Client: The target is an antibiotic biosynthesis monooxygenase from a Nitrospinota bacterium, possibly one domain of the full protein. The binder is a nanobody.
Target sequence: MYIVMNRFQVAEGREGEFEEIWRTRDSYLKEVDGFREFNLLRGEGGDFISHTIWESKSAFEGWVGSDAFHKAHSRASETPPDIFAGPAKVSMYDVLMTQTK
Starting nanobody: QVQLVESGGGSVQAGGSLRLSCAASGSTSSIYVYGWFRQAPGKEREGVAALNTDLGITYYANSVKGRFTVSLDNAKNTVYLQMNSLKPEDTALYYCAAEKENSLYGLFTKFMDYWGQGTQVTVSA

This is the structural model for those sequences.
């Protein structure tokens, strides 16, 4: 299992607009081999994370090189840049332990 | 600090090609994203193409997809923009830019840390 987080800094007062962009966005992730789960996370102070779970690092890398990735990022480029208070940051992790109920 | 110097601009007829270069110098190991931006007269600066050096991801504006290619020569610290099938609407001042943060999206002017002086591209009908 491999987790990728893209962390956003959303400008004060623009949080609802950011959420609407994701709510109305076409997702191509369901068609991607090795994709498991997507969560959009809202923190305090304009902090947001796009959280994805993949079967493997290779599955994520396959998506990055895919048509589905390019289609998704084509749409994301339409986001007004002034909605962000700072640059986004991507972080990637191997899952070492999982516990479920 | 990072300095960016663009070259390779010029005049070309529609359908032609140009290759822009951006020589990066200084503390270039701190750079995660290189981007090409353009500004036509009377218009706002817009993202054209970008490359994330850590993830190997390239990004293109819809208006140039399939015609333009961004690449990096690590040995020379030089970023290229190969522009094919040029159109009059591609006429603009083209800028190289660099971002220190590791970002999946590289077409935002607001977060570029370093900018070049620009090189003019003119495409005649």
């Amino acid at each position: 299992m491999y987790i990728v987080m893209n962390r956003f800094q959303v400008a004060e007062g623009r949080e609802g607009e950011f959420e609407e962009i994701w709510r109305t966005r076409d997702s191509y992730l369901k068609e991607v081999d090795g994709f498991r789960e997507f969560n959009l996370l809202r923190g305090e102070g304009g902090d947001f994370i796009s959280h994805t779970i993949w079967e493997s690092k290779s599955a994520f890398e396959g998506w990055v090189g895919s048509d589905a990735f390019h289609k998704a990022h084509s749409r994301a480029s339409e986001t007004p840049p002034d909605i962000f208070a700072g640059p986004a940051k991507v972080s990637m992790y191997d899952v070492l332990m999982t516990q479920t109920k | 600090q990072v300095q960016l110097v663009e070259s390779g601009g010029g005049s070309v007829q529609a359908g032609g090609s140009l290759r822009l270069s951006c020589a990066a110098s200084g503390s270039t190991s701190s750079i995660y994203v290189y981007g090409w931006f353009r500004q036509a007269p009377g218009k706002e600066r817009e993202g054209v193409a970008a490359l994330n050096t850590d993830l190997g991801i390239t990004y293109y504006a819809n208006s140039v997809k399939g015609r333009f290619t961004v690449s990096l020569d690590n040995a020379k610290n030089t970023v290229y923009l190969q522009m094919n099938s040029l159109k009059p609407e591609d006429t603009a001042l083209y800028y190289c830019a660099a971002e220190k943060e590791n970002s999946l999206y590289g077409l935002f002017t607001k977060f570029m840390d370093y900018w070049g002086q620009g090189t003019q591209v003119t495409v005649s009908a």
Residues are numbered sequentially along each chain. Where does the nanobody sit?

Consultant: On a largely greasy surface of the target. Helices supply W22, F60, W63, V64, F69, H73 and A76, strands supply N6, F8, V90 and M92, and a loop runs from F84 to A88. The nanobody reaches it mostly with CDR3, its longest binding loop, while CDR2 covers one side. In CDR2, L55 lies against the target's M92, and I57 against its V64 and F69. In CDR3, N102 pairs backbone to backbone with the target's V90, L104 meets N6 and V90, Y105 meets F8, H73 and A76, and F111 meets F84, G86 and P87. All of this, structures and outcomes alike, is computed by a prediction model, and no experiment has tested it.

Client: Take the mutant T58N with E101R, one substitution in CDR2 and one in CDR3. How does it compare with the starting design as the reference?

Consultant: It scores below the reference, which stays as it is. Before the change, T58 only grazes the target's H70, while E101 rests on its P87. The model can't place the mutant with confidence, so the new contacts are unknown. E101R reverses a charge, which may disturb this edge, but the pair can't be split into separate effects.

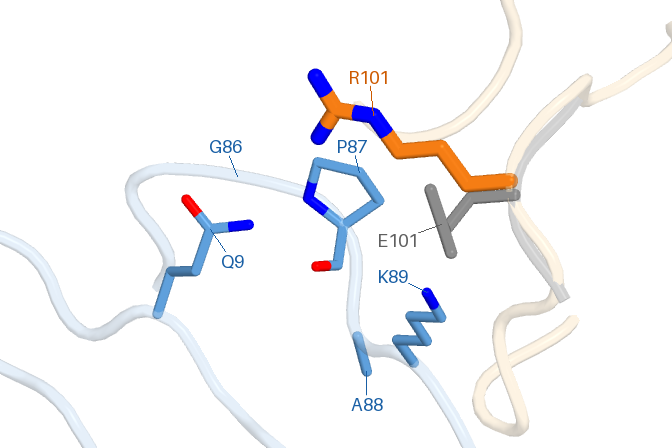
E101R, with the old side chain in gray, the new one in orange and target residues Q9, G86, P87, A88 and K89 in blue; the mutant is laid onto the earlier pose. Dashes in these pictures mark polar contacts in a single prediction; the discussion ignores those that don't recur across predictions.

Client: And L55A, in CDR2?

Consultant: This one also scores below, and the reference is kept. L55 covers the target's M92 with a greasy side chain. Alanine is nonpolar too but much smaller, so it probably leaves M92 less well covered. No reliable pose exists to confirm that.

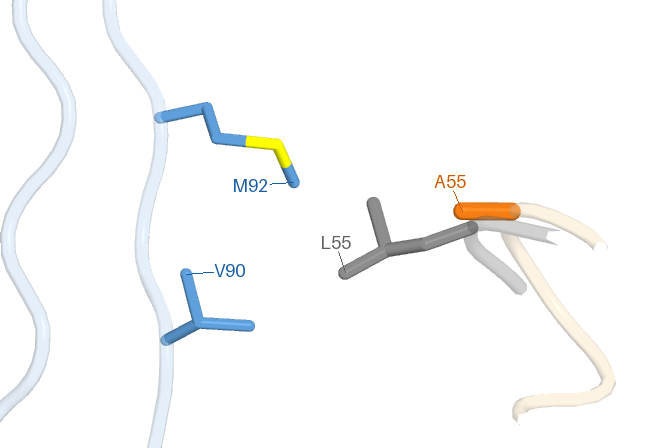
L55A beside target residues V90 and M92, with the mutant laid onto the earlier pose.

Client: Next is F108I, towards the far end of CDR3.

Consultant: It scores above the reference and replaces it. Oddly, the local contact gets lighter: F108 rests on the target's P81, whereas I108 just grazes P81 and F84. Nearby, the binder's F111 gains contact with the target's A88. A smaller greasy side chain may suit this spot better than a bulky ring, though the contacts alone don't prove it.

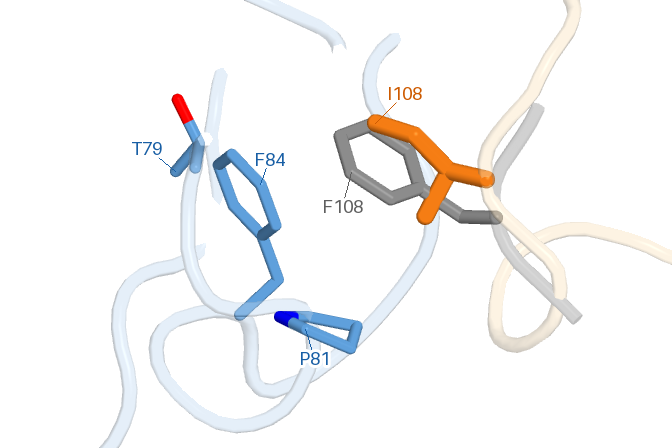
F108I beside target residues T79, P81 and F84.

Client: L104Y, in the middle of CDR3?

Consultant: The mutant scores far below the reference, so I108 is carried forward with L104 intact. L104 sits against the target's N6 and V90. Tyrosine is larger and brings a polar hydroxyl, a likely poor match for a space that holds leucine. The prediction gives no trustworthy position for the new side chain.

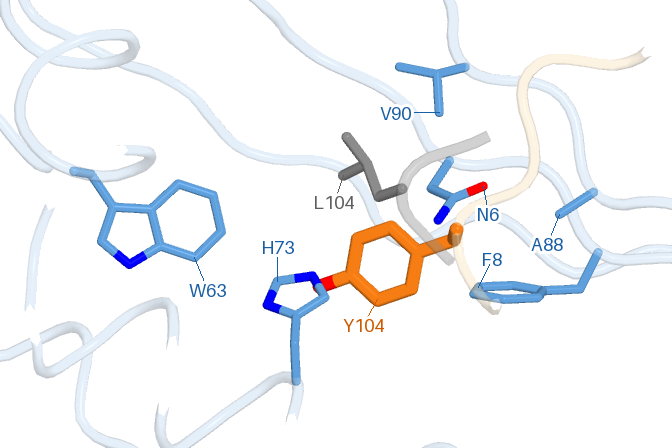
L104Y beside target residues N6, F8, W63, H73, A88 and V90.

Client: F111Y adds only a hydroxyl to a CDR3 ring. What does that do?

Consultant: It drops the design far below the reference, which doesn't change. F111 lies against the target's F84, G86, P87 and A88. Since the ring is kept, the added polar group is the likely problem in these mostly nonpolar surroundings. How the mutant would settle remains unclear, as its modelled pose is unreliable.

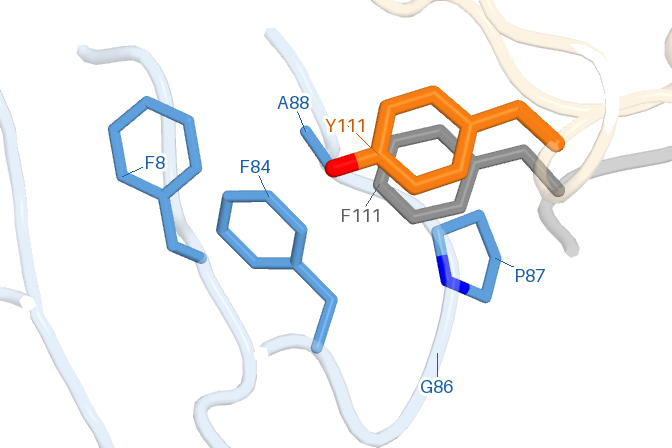
F111Y beside target residues F8, F84, G86, P87 and A88.

Client: Now a double mutant, G106A with I108L, both in CDR3.

Consultant: It scores above the reference and becomes the new one. G106 has no steady contact with the target, but A106 makes a backbone hydrogen bond to H73. L108 now packs against F8, A76 and F84, where I108 only grazed P81 and F84.

The neighbors shift as well. L104 gains the target's W63 and F69, and Y105 trades F8 for F69. In return, K110 gives up a hydrogen bond to the backbone of F84, and F111 loses A88. Leucine's greasy reach plausibly helps, but the two substitutions come together and can't be credited separately.

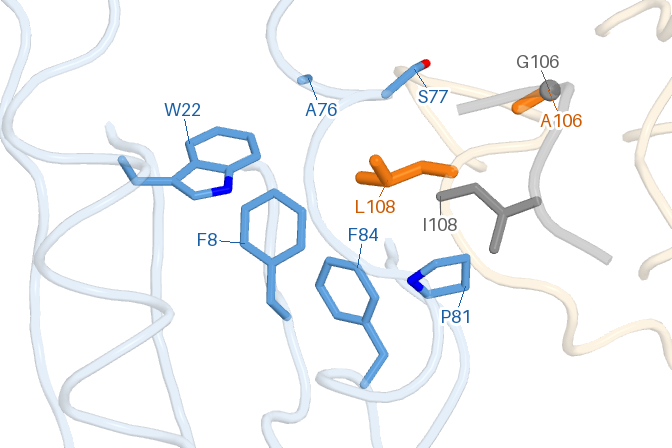
I108L and G106A beside target residues F8, W22, A76, S77, P81 and F84.

Client: F111T, back at the CDR3 position that faces the target's loop?

Consultant: That scores far below, and the reference holds. F111 covers the target's F84, A85, G86 and P87. Threonine is small, partly polar and has no ring, so it likely can't cover the same area. There is no dependable pose to show what remains.

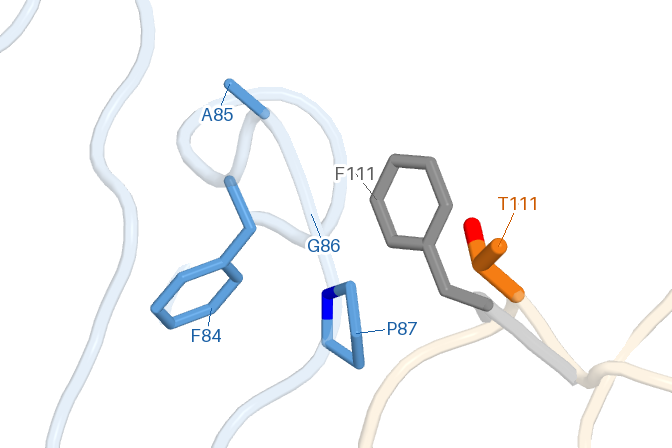
F111T beside target residues F84, A85, G86 and P87, with the mutant laid onto the earlier pose.

Client: L104T?

Consultant: Far below again, with no change of reference. L104 now touches N6, F60, W63, F69 and V90 on the target, a mostly greasy set. Threonine is smaller and carries a hydroxyl, so it probably fills this space poorly. The model isn't sure where the mutant sits.

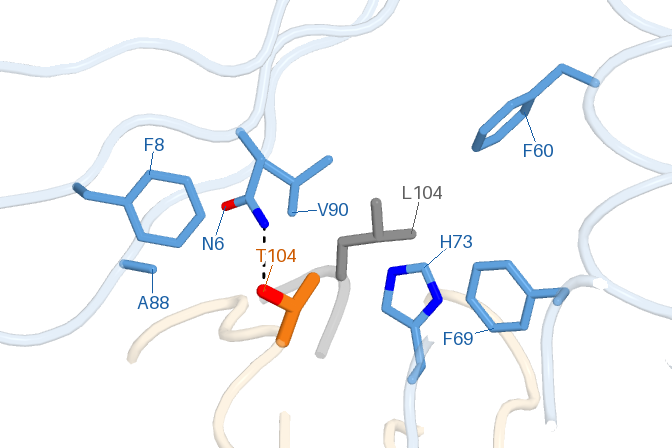
L104T beside target residues N6, F8, F60, F69, H73, A88 and V90.

Client: Consider N102E together with L108M, both in CDR3.

Consultant: The pair scores far below the reference, so neither is kept. N102 lies against the target's V90 and bonds to it backbone to backbone, and L108 covers F8, A76 and F84. Glutamate puts a negative charge beside a greasy valine, which may hurt, while methionine stays nonpolar. Still, the mutant has no confident placement, and the result can't be assigned to either substitution.

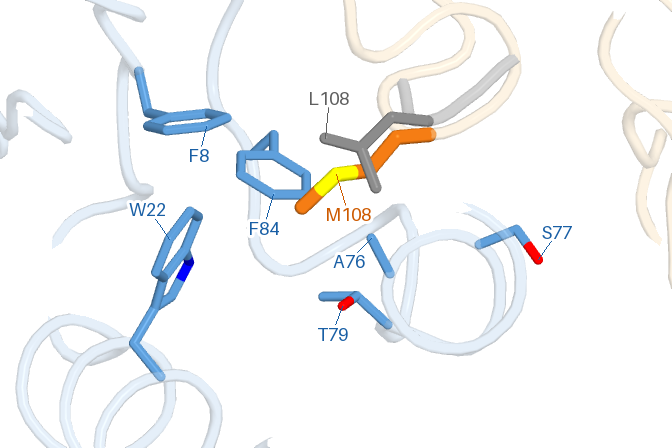
L108M beside target residues F8, W22, A76, S77, T79 and F84.

Client: L104F keeps position 104 greasy but makes it bigger. The outcome?

Consultant: It scores far below, and L104 stays in the reference. F104 still meets the target's N6, F60 and V90 but loses W63 and F69. Around it, Y105 swaps F69 for F8, the backbone hydrogen bond from A106 to H73 disappears, and L108 lets go of F8. Being nonpolar isn't enough here; the ring is probably too bulky for the space.

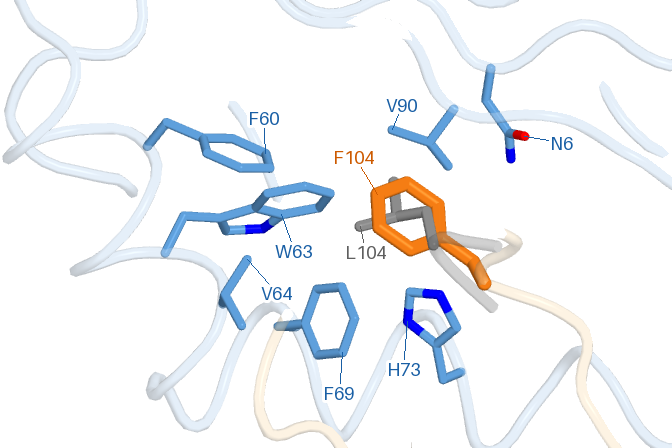
L104F beside target residues N6, F60, W63, V64, F69, H73 and V90.

Client: I57P with Y105F, one in CDR2 and one in CDR3?

Consultant: This mutant scores far below the reference, which is retained. I57 rests on the target's V64 and F69, and Y105 on W22, F69, A72, H73 and A76. Proline restricts the backbone, and phenylalanine lacks tyrosine's hydroxyl; either change could matter. With both made at once and no confident pose, the cause stays open.

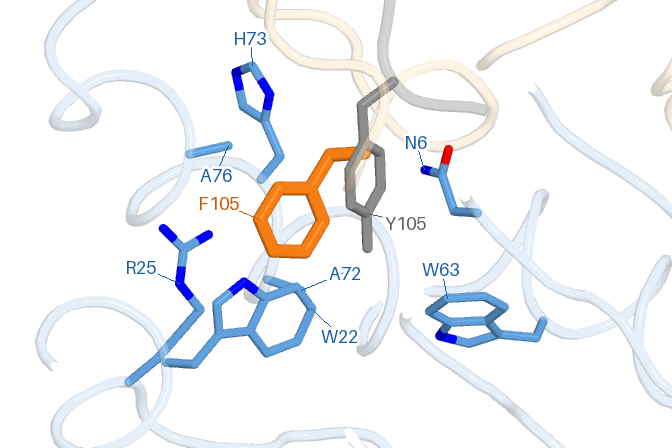
Y105F beside target residues N6, W22, R25, W63, A72, H73 and A76.

Client: L108S?

Consultant: It lands far below the reference, so L108 remains. That leucine covers the target's F8, A76 and F84. Serine is small and polar, a likely poor replacement against those nonpolar residues. The new arrangement can't be read, because the prediction is too uncertain.

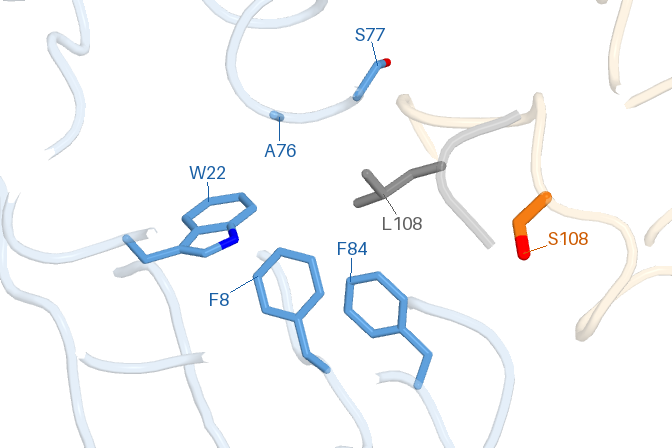
L108S beside target residues F8, W22, A76, S77 and F84, with the mutant laid onto the earlier pose.

Client: T109P, the next residue along CDR3?

Consultant: The substitution scores below, and the reference is unchanged. T109 touches the target's F84, and P109 has no steady contact. Some contacts are gained: Y105 meets F8, K110 hydrogen-bonds to the backbone of F84, and F111 meets A88. Against that, L104 loses W63 and F69, and Y105 loses F69. Proline's stiffness may be what reshapes the loop.

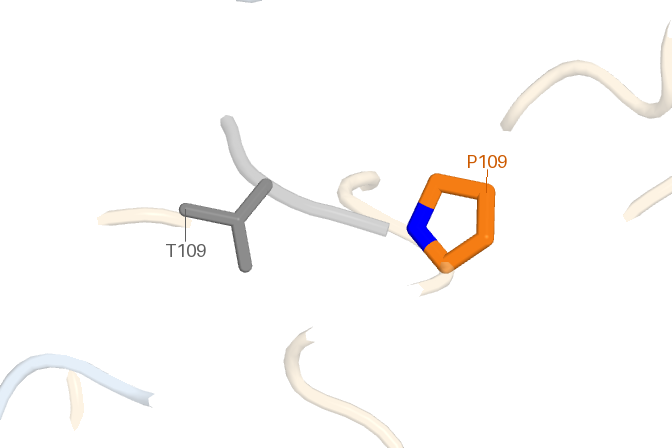
T109P, with the old binder laid onto the new pose and no target residue close enough to be drawn.

Client: L104I changes only the shape of a greasy side chain. Does it matter?

Consultant: Yes, it scores below the reference, though not by the wide margin of the other substitutions at 104. I104 keeps the target's N6, F60 and V90 but loses W63 and F69. Y105 gains N6 and F8 while losing F69, the backbone hydrogen bond from A106 to H73 goes, and CDR2's Y59 leaves H73. Isoleucine is the same size as leucine but branches differently, so shape probably counts. Leucine stays.

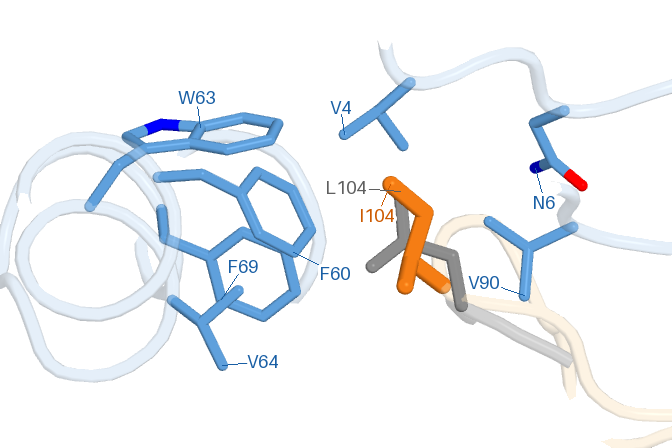
L104I beside target residues V4, N6, F60, W63, V64, F69 and V90.

Client: D54Y, in CDR2?

Consultant: It scores far below, and the reference keeps D54. Locally the contact improves, since D54 only grazes the target's M92 and Y54 packs against it. Y105 also gains F8, and K110 a hydrogen bond to the backbone of F84. Elsewhere, Y59 and Y105 both lose F69, and L104 loses W63. The bulky ring may gain its own contact at the expense of others, but these shifts don't fully explain so large a drop.

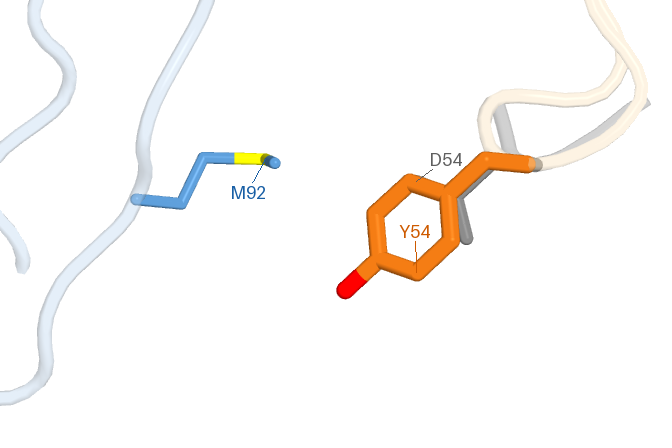
D54Y beside target residue M92.

Client: F111L?

Consultant: Far below the reference, which keeps its phenylalanine. L111 still meets the target's F84 and G86 but loses A85 and P87. Y105 picks up N6 and F8 and gives up F69. Leucine is greasy yet has no flat aromatic ring, so it likely covers this loop less fully.

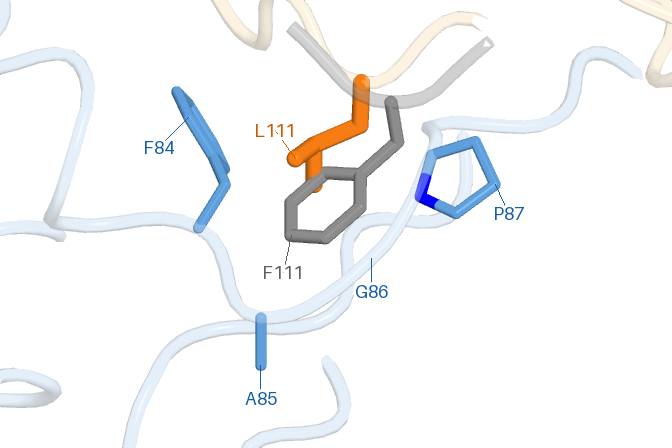
F111L beside target residues F84, A85, G86 and P87.

Client: L108P?

Consultant: It scores far below, so nothing is carried forward. L108's contacts with the target's F8, A76 and F84 vanish, and P108 makes no steady ones. Y105 also loses F69, A106 its backbone hydrogen bond to H73, and T109 its contact with F84. A rigid proline probably upsets the loop as well as removing leucine's side chain.

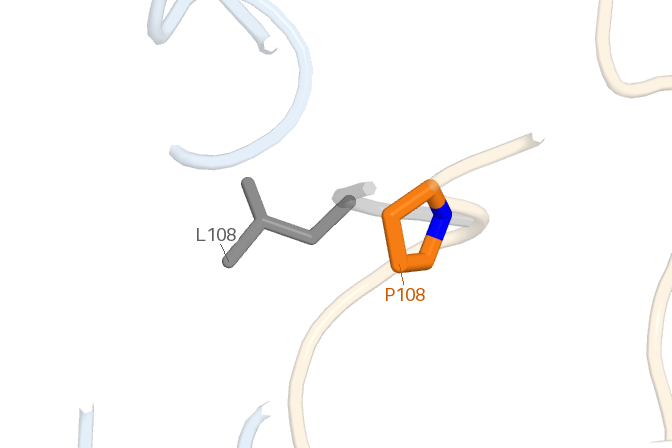
L108P, with the old binder laid onto the new pose and no target residue close enough to be drawn.

Client: I57W, in CDR2?

Consultant: This mutant scores above the reference and takes its place. I57 lies on the target's V64 and F69; W57 gives up V64, keeps F69 and adds H73. L55 gains F60, Y59 exchanges F69 for S77, and A106 gains a backbone hydrogen bond to S77. L108 does lose F8 and A76. A broad aromatic side chain plausibly suits the target's aromatic F69 and H73.

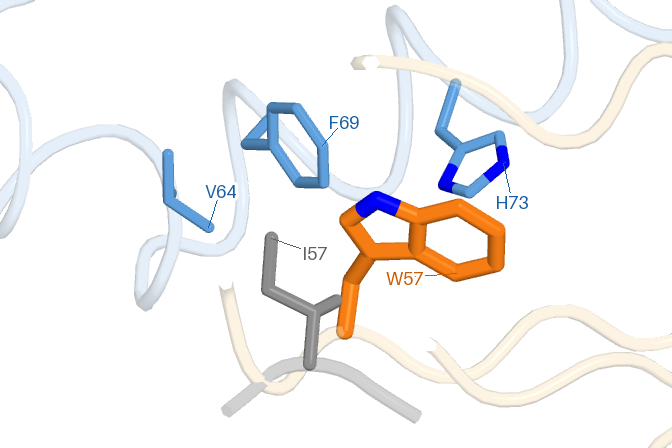
I57W beside target residues V64, F69 and H73.

Client: N102A with Y105F, both in CDR3?

Consultant: The pair scores far below, and the reference stands. N102 packs on the target's V90 and bonds to it through the backbone. Y105 packs on W22, F69, H73 and A76 and hydrogen-bonds to R25. Phenylalanine can't replace a hydrogen bond made by tyrosine's hydroxyl, which may contribute. But the pose is unreliable, and the two effects can't be separated.

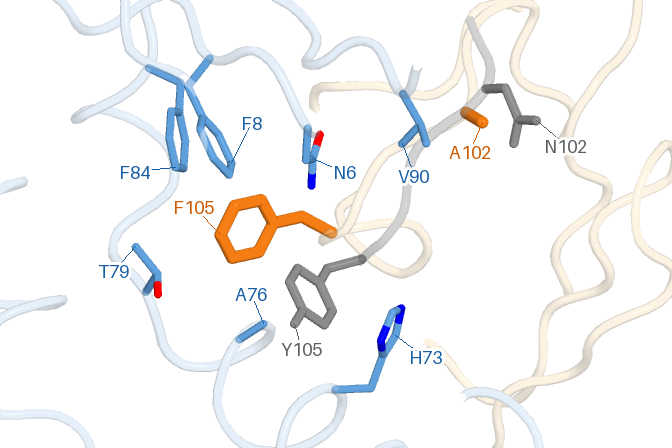
Y105F and N102A beside target residues N6, F8, H73, A76, T79, F84 and V90.

Client: Which design comes out best overall, then?

Consultant: The reference carrying I57W, G106A and F108L, which scores far above the starting design. Its interface is predicted with confidence.
Best design: QVQLVESGGGSVQAGGSLRLSCAASGSTSSIYVYGWFRQAPGKEREGVAALNTDLGWTYYANSVKGRFTVSLDNAKNTVYLQMNSLKPEDTALYYCAAEKENSLYALLTKFMDYWGQGTQVTVSA

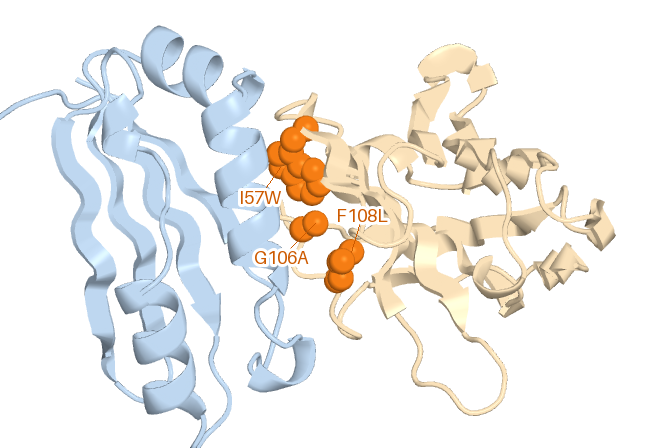
The whole final complex, with the target in pale blue, the binder in pale orange and the side chains that differ from the start as orange spheres.

Client: What does this target want from a binder?

Consultant: The predictions favor a well-fitted greasy CDR3 with aromatic support from CDR2. At binder position 104, leucine is favored against the target's N6, F60, W63, F69 and V90: tyrosine, threonine and phenylalanine score far below it, and isoleucine below. At 111, phenylalanine is favored against the loop from F84 to P87, as tyrosine, threonine and leucine all fall far short.

At 108, leucine is the best residue seen, although it arrives with G106A. Isoleucine does better than phenylalanine there, serine and proline do badly, and methionine is tried only alongside N102E. In the final pose L108 has no steady contact of its own, so its benefit isn't fully explained. A106 offers backbone hydrogen bonds to H73 and S77, but alanine's own share of the gain is unknown.

In CDR2, tryptophan at 57 is favored over isoleucine, facing F69 and H73. Leucine at 55 is preferred to alanine beside M92, and aspartate at 54 to tyrosine, despite tyrosine's extra contact.

Some positions keep their doubt. N102 and Y105 make prominent contacts, with V90 and around R25 respectively, so keeping them is sensible, but every substitution there comes in a pair. The same holds for E101, beside P87.

What to avoid, by these predictions, is a polar replacement for leucine at 104 or 108, an added hydroxyl or a lost ring at 111, and proline at 108 or 109. A new local contact is also no guarantee of a better score, as D54Y shows.